The target was a WYL domain-containing protein, possibly a single domain of it, and the binder was a 124-residue nanobody.

Target sequence: MNNIICSAISSRKILRFYYNGGYITVEPYCHGIGRTGNELLRAFQIGGYSESGNPVHWKLFSVNKISNISITDEEFPGYRPEYNPKDPAMDKIYCCV

Starting nanobody: EVQLVESGGGLVQPGGSLRLSCAASGFISDLEYMGWFRQAPGQEREFVALIILEDDGTDYSDSAKGRFTISRDNAKNTVYLQMNSLKPEDTGVYFCAARRYPTSDLRTGNANYWGQGTQVTVSS

Here is the predicted structure of the unmutated complex.
């Protein structure tokens, strides 16, 4: 799981995956370990399902709840405002933009 | 909008315990953390505890470590602060706080939403 995530982050490729009731498309920015030892993904959602009704926004995902993940051929610039590469929710960061 | 309502404050003797509750309502699905701050008269509001809602990770101030426990009930969108071994220095108004994507240190008072506060008084 984390190999495809870090590959997408380092190559700045958009990810598509199933999460909490729907498929979503995201720009992956940061992947690491949260305080409980669970793997997390910080990403900017650009499309798809949103439980909150705000499908274009920064989101935090539990990697163990991600399924059917695929890396797309589409790239993203990697300089969205308010991105914090020292994500406060993560104790250890594997890779980040 | 998000609304935060605290309860559970009161008067307690030193060494006693209290359990604070914070119920969140409204458009809460984008919240990323909830936590507690406290303010004694004439003092700045200070960090007590937080919980990260996606993974239930917790953090505590030095004064809270070992005595206080933050937890939550996902079904009721409620966060709790169990306070044990209370001391007179713990006296103050306890505020529930909530924040979306945090761009700075989570211990700062830069929360998007605040409750009205609940009074905790520790005296003999």
């Amino acid at each position: 799981m984390n190999n495809i995530i870090c590959s997408a982050i380092s190559s700045r490729k958009i990810l598509r995956f199933y999460y909490n009731g729907g498929y979503i498309t995201v720009e992956p920015y940061c992947h690491g370990i949260g305080r409980t030892g669970n793997e997390l993904l910080r990403a900017f959602q650009i499309g798809g399902y949103s439980e909150s009704g705000n499908p274009v926004h920064w989101k935090l995902f539990s990697v163990n709840k991600i399924s059917n993940i695929s890396i797309t051929d589409e790239e993203f610039p990697g300089y969205r405002p308010e991105y914090n590469p020292k994500d406060p929710a993560m104790d250890k960061i594997y890779c980040c933009v | 909008e998000v609304q935060l309502v605290e309860s559970g404050g009161g008067l307690v003797q030193p060494g006693g315990s209290l359990r604070l509750s914070c119920a969140a309502s409204g458009f809460i699905s984008d919240l990323e953390y909830m936590g507690w701050f406290r303010q004694a008269p004439g003092q700045e509001r200070e960090f007590v505890a937080l919980i990260i809602l996606e993974d239930d990770g917790t953090d505590y101030s030095d004064s809270a470590k070992g005595r206080f426990t933050i937890s939550r009930d996902n079904a009721k969108n409620t966060v709790y602060l169990q306070m044990n071994s209370l001391k007179p220095e713990d006296t103050g108004v306890y505020f529930c706080a909530a924040r979306r994507y945090p761009t700075s240190d989570l211990r700062t008072g830069n929360a998007n939403y605040w409750g009205q506060g609940t009074q905790v008084t520790v005296s003999s």

The site on the target combined strands, carrying L40, R42 and H57 through S62, with loops around R35, S52 and E82 through A89. Numbering runs sequentially along each chain, not by an antibody scheme. Every structure and binding outcome here was computed, not measured. Each candidate was built from and compared with the baseline, the best design up to that point.

Binding by the G57L, Y101L candidate was predicted to trail far behind that of the starting nanobody. In CDR3, Y101 had rested against target R42 and W58 and hydrogen-bonded to the backbone of target E82 and N84, while G57 in CDR2 only grazed target R35 and T36. Leucine cannot make those hydrogen bonds, but the candidate could not be placed reliably, and neither edit could be blamed alone.

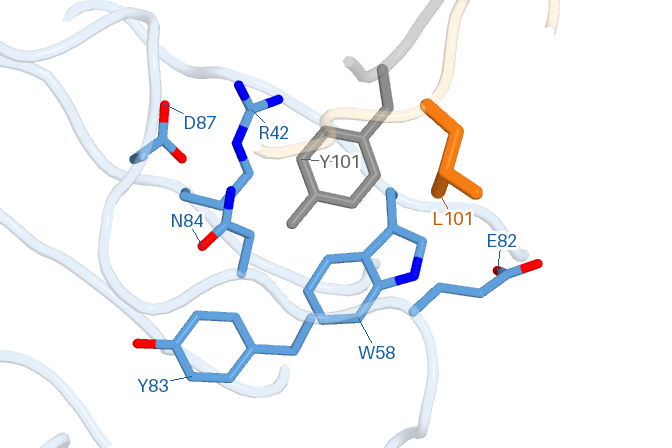
Y101L among target R42, W58, E82 and N84, with the old side chain gray, the new one orange and target residues blue. The close-ups each come from a single predicted structure, whose polar contacts are dashed; the description keeps to bonds found in a majority of the models.

With I52W and E54Y in CDR2, the modelled grip loosened. E54 had hydrogen-bonded to target Y19 and S62 and formed a salt bridge with target K65. Tyrosine gave these up to lie against target L40, L60 and A89, while position 52 shifted from target R35 toward P88. Binder P102 and T103 also lost their original packing, suggesting that the two large rings disturbed the fit.

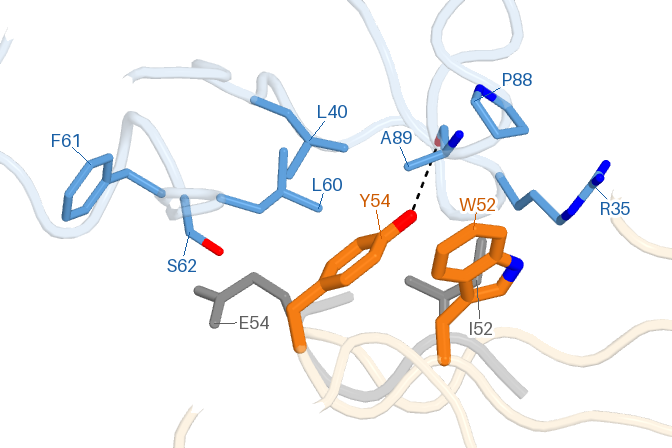
I52W and E54Y with target R35, L40, L60, P88 and A89.

Applied to CDR1, D30G and E32Q were predicted to be severely detrimental. The two acids had formed salt bridges with target K59 and R42, respectively. Removing both charges plausibly cost an anchor, though no dependable complex emerged to show it.

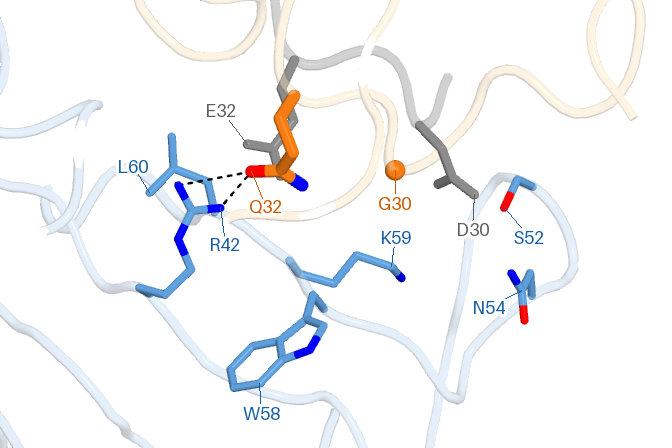
D30G and E32Q near target R42 and K59.

For E54S with T103Y, the computed call was much worse. Serine lacks the reach and charge that let E54 pair with target K65, and tyrosine added bulk where T103 had sat against target E82. Either might have mattered, but the binding geometry was too uncertain to tell.

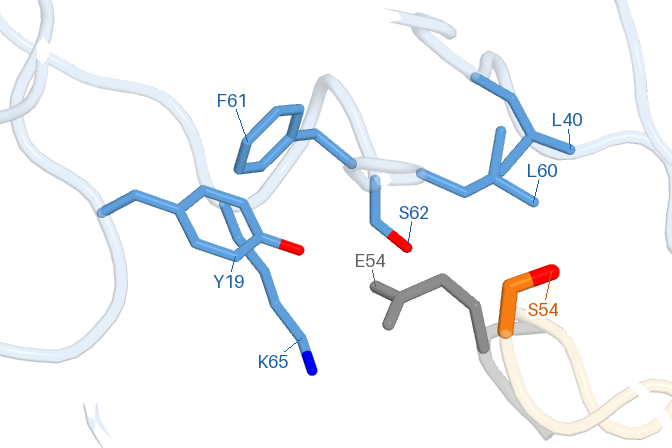
E54S near target Y19, L60, S62 and K65.

If I had to sum up the prediction for G57E, it would be far worse. No convincing placement was found. Both leucine and glutamate had now appeared here in poor candidates, so I suspected that the close approach to target R35 and T36 left little room, or that CDR2 needed glycine's backbone freedom.

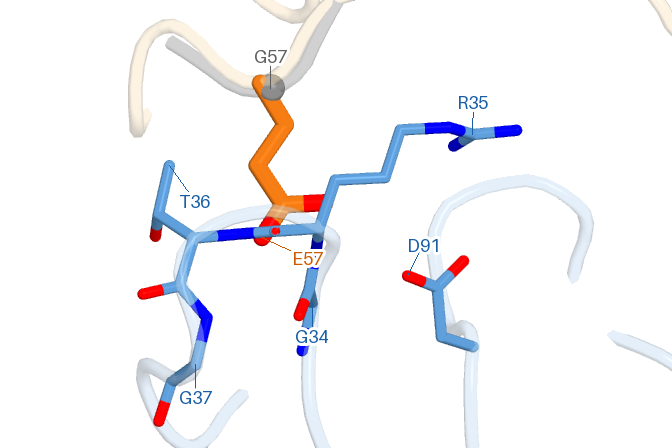
G57E laid onto the earlier design's pose, beside target R35 and T36.

Predicted binding with E32Y and P102L fell well short of the baseline, still the starting nanobody. The edits removed the acid paired with target R42 and the proline resting on target P88, leaving no trustworthy arrangement. This was another setback involving E32, though again it had not changed alone.

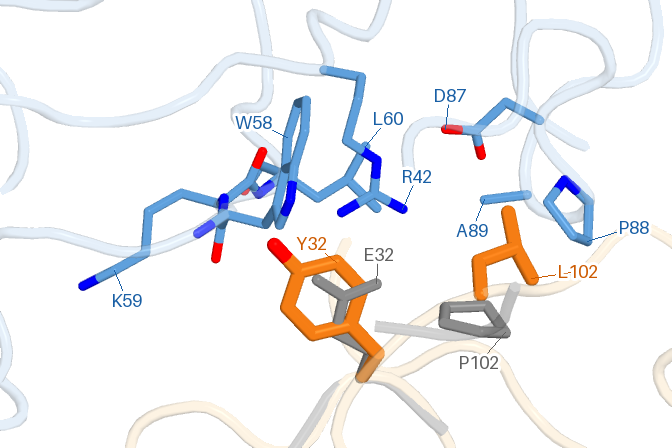
E32Y and P102L laid onto the earlier design's pose, near target R42 and P88.

With Y33F and E54I, the modelled grip tightened. I54 exchanged glutamate's polar contacts for packing against target L40, L60 and F61, a hydrophobic patch well suited to a branched aliphatic side chain. In CDR1, F33 met target P88, where tyrosine had made no steady contact. Binder D55 and T58 also gained hydrogen bonds to target T36 and R35. Both edits entered the baseline, sharing the credit.

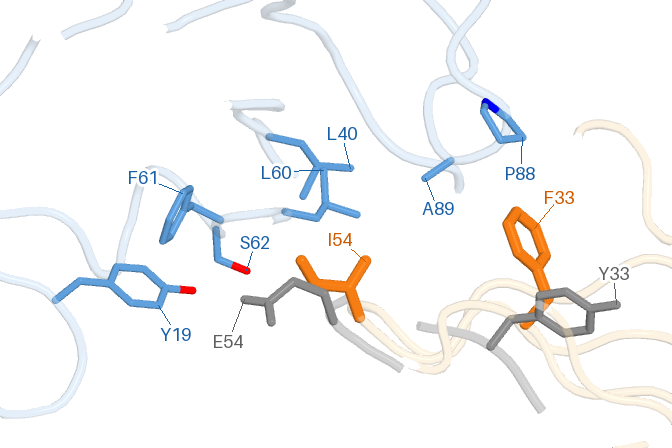
Y33F and E54I with target L40, L60, F61 and P88.

Added to that design, M34V and T103S were predicted to be beneficial. T103 had by then only brushed target P88, whereas S103 made a backbone hydrogen bond to target N84. Binder D59 gained a salt bridge to target R35 as binder I52 eased away from it. V34, like the methionine before it, had no lasting target contact, so any contribution was presumably indirect. Both edits were carried forward.

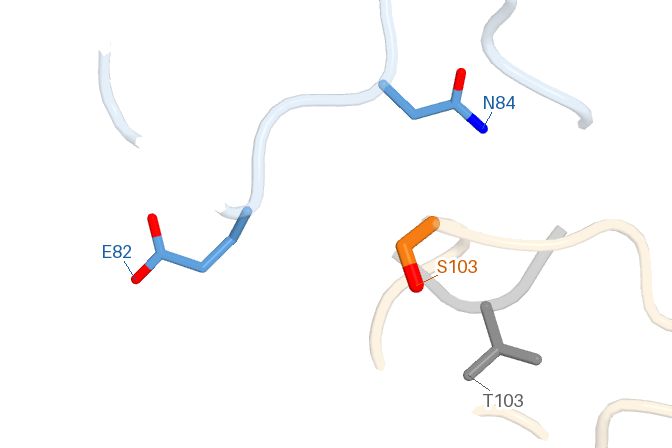
T103S beside target E82 and N84.

The computed call on F33Y with I52E was worse. Y33 traded packing against target P88 and A89 for hydrogen bonds to their backbone, and E52 formed a salt bridge with target R35. However, binder D55 and T58 lost their hydrogen bonds to the target's R35–T36 loop. The new polar contacts apparently did not repay what was displaced.

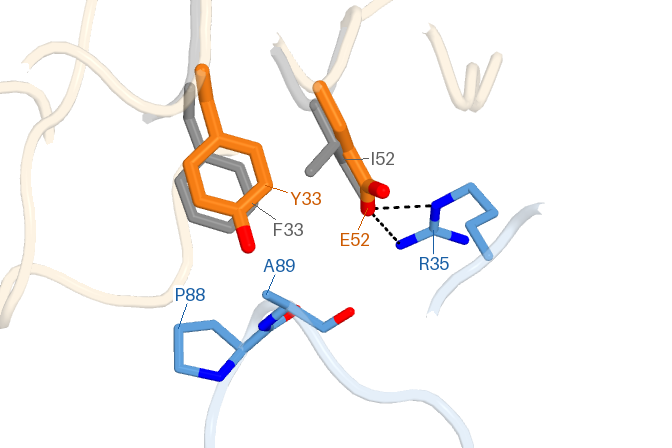
F33Y and I52E with target R35, P88 and A89.

In a word, the prediction for S103Q was neutral. Glutamine kept the hydrogen bond to target N84, which used the binder's backbone and so probably depended little on this swap. The baseline retained serine.

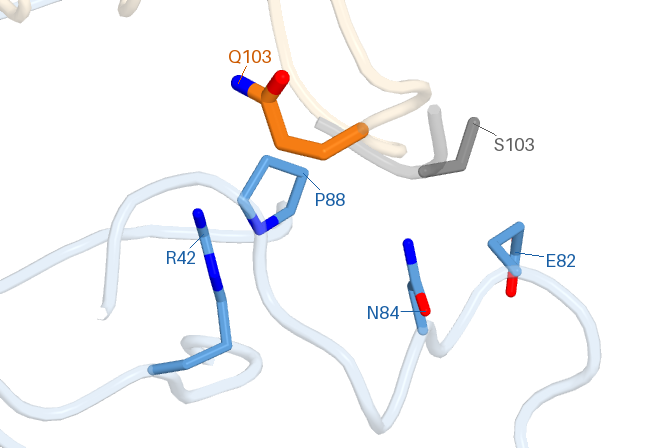
S103Q near target E82 and N84.

Computed binding by the P102S candidate surpassed that of the baseline, and the edit was kept. Proline had leaned on target P88, while serine settled against target E82. Farther away, binder D30 gained a hydrogen bond to target N54, and binder I52 and I54 gained packing with target A89 and F61. Releasing proline's constraint on CDR3 may have let the whole nanobody seat better.

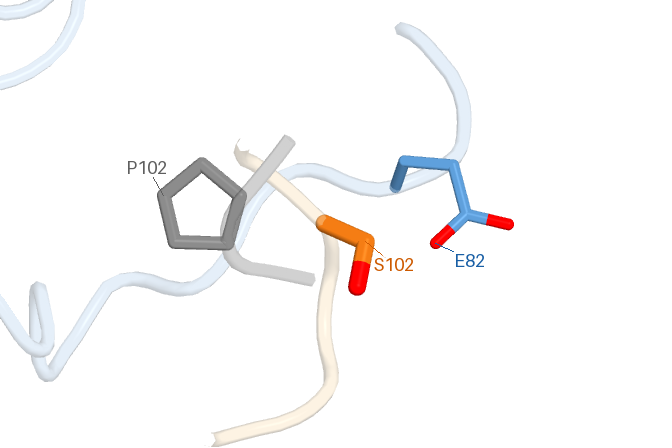
P102S beside target E82, with the old binder laid onto the new pose.

With S29R in CDR1, the predicted grip neither tightened nor loosened. Arginine preserved the contact with target S52 and added a hydrogen bond to its backbone, but binder I54 lost touch with target F61. Gain and loss may have cancelled, and S29 stayed.

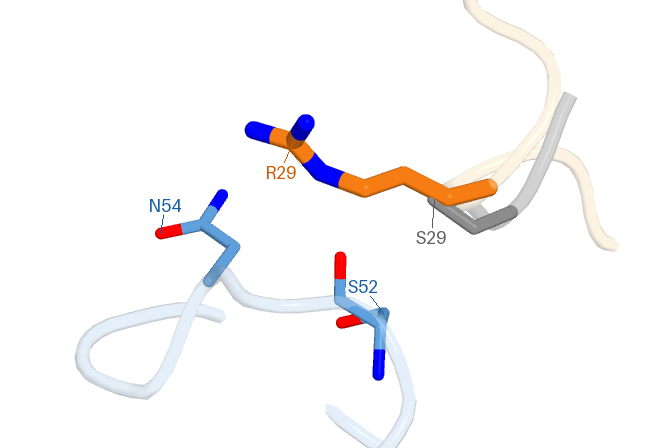
S29R near target S52 and N54.

Applied together, I52F and D55Y were predicted to be strongly detrimental. Y55 gave up aspartate's hydrogen bond to target T36 and spread across target G34, R35, N38 and L40, while F52 kept target A89 but lost R35. Meanwhile, binder F33 came off target P88 and A89, and binder I54 off target L40. The added rings seemed to make their contacts at the expense of better ones.

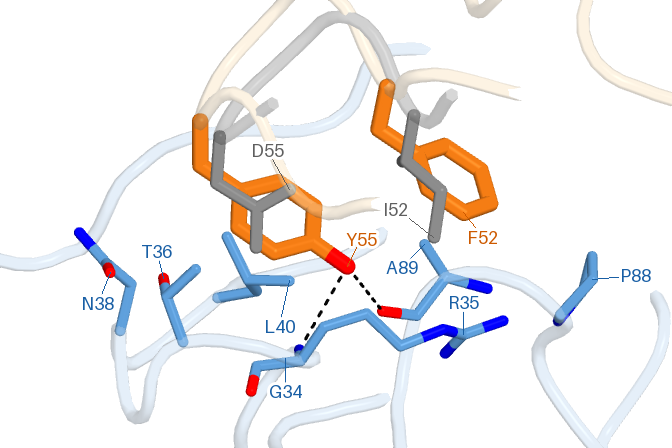
I52F and D55Y among target R35, T36, N38, L40 and A89.

For F33D, the computed call was worse. Phenylalanine had covered target P88 and A89, whereas aspartate found no steady partner, and binder Y101, S102 and R107 each lost a contact. A short, charged side chain was probably a poor match for that nonpolar surface.

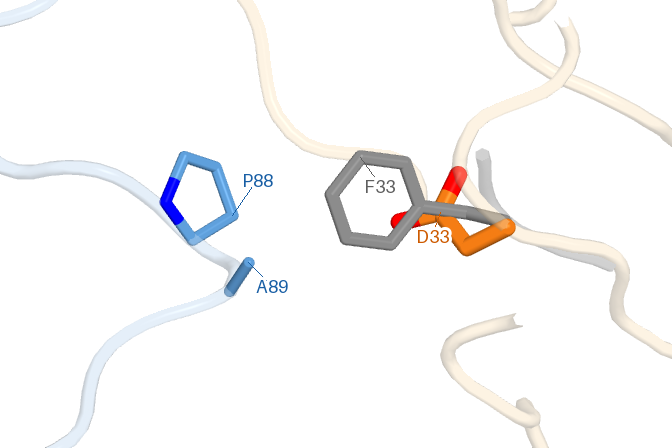
F33D beside target P88 and A89.

Summed up briefly, the prediction for I54F with R107H was much worse. F54 retained the target's L40, L60 and F61 patch and also reached target S62. In CDR3, H107 lost arginine's hydrogen bond to the backbone of target P88, although it also relieved a like-charge approach to target R35. Binder D30 lost its bond to target N54. These mixed changes did not readily explain so large a drop.

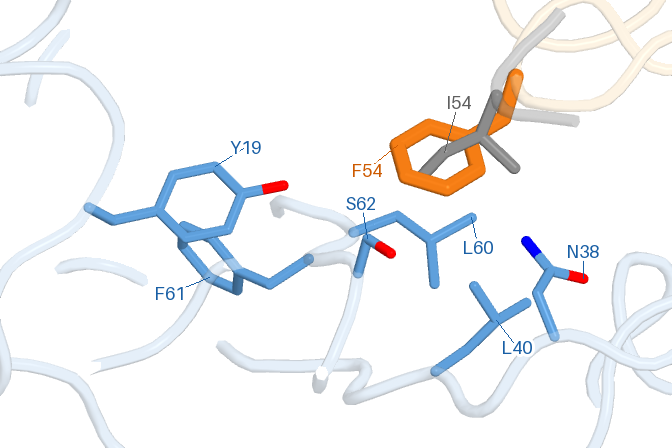
I54F among target L40, L60, F61 and S62.

Predicted binding by the D30E candidate resembled that of the baseline, and the edit was not kept. The longer acid lost the hydrogen bond to target N54 without finding a replacement, which suggested that this bond contributed little.

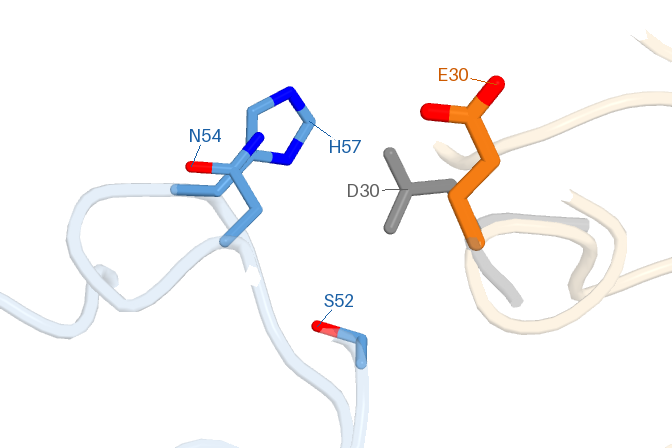
D30E near target S52, N54 and H57.

The best design was therefore the P102S candidate, carrying Y33F, M34V, E54I, P102S and T103S. Its predicted binding was far better than that of the starting nanobody, and its interface was modelled with confidence.

Final nanobody: EVQLVESGGGLVQPGGSLRLSCAASGFISDLEFVGWFRQAPGQEREFVALIILIDDGTDYSDSAKGRFTISRDNAKNTVYLQMNSLKPEDTGVYFCAARRYSSSDLRTGNANYWGQGTQVTVSS

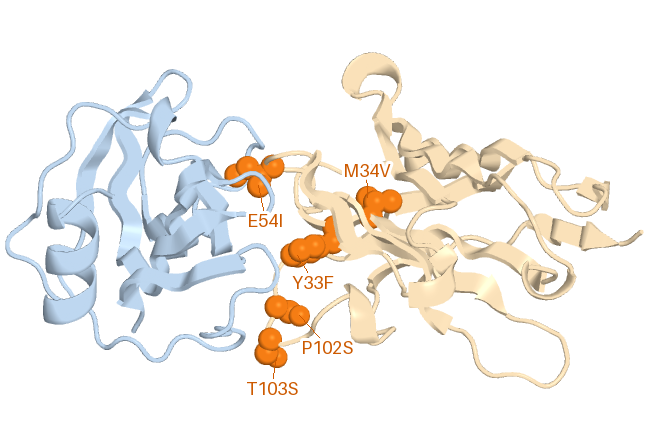
The whole final complex, with the target pale blue, the binder pale orange and side chains that differ from the start as orange spheres.

For this target, the predictions favored moderately sized hydrophobic contacts framed by polar ones. That meant phenylalanine at binder position 33 against target P88 and A89, isoleucine at 54 on target L40, L60 and F61, and isoleucine at 52 beside target R35 and A89. Around them, binder E32 and D59 paired with target R42 and R35, and binder D55 hydrogen-bonded to target T36. In CDR3, the favored arrangement had Y101 against target R42, W58, Y83 and N84, serine rather than proline at 102, and serine or glutamine at 103, with its backbone bonded to target N84. Binder positions 29 and 30 each tolerated a change.

The clearest things to avoid were acids in place of binder F33 or G57. On the weaker evidence of paired edits, the predictions also disfavored aromatic rings at binder positions 52, 54 and 55, and replacing binder E32, Y101 or R107.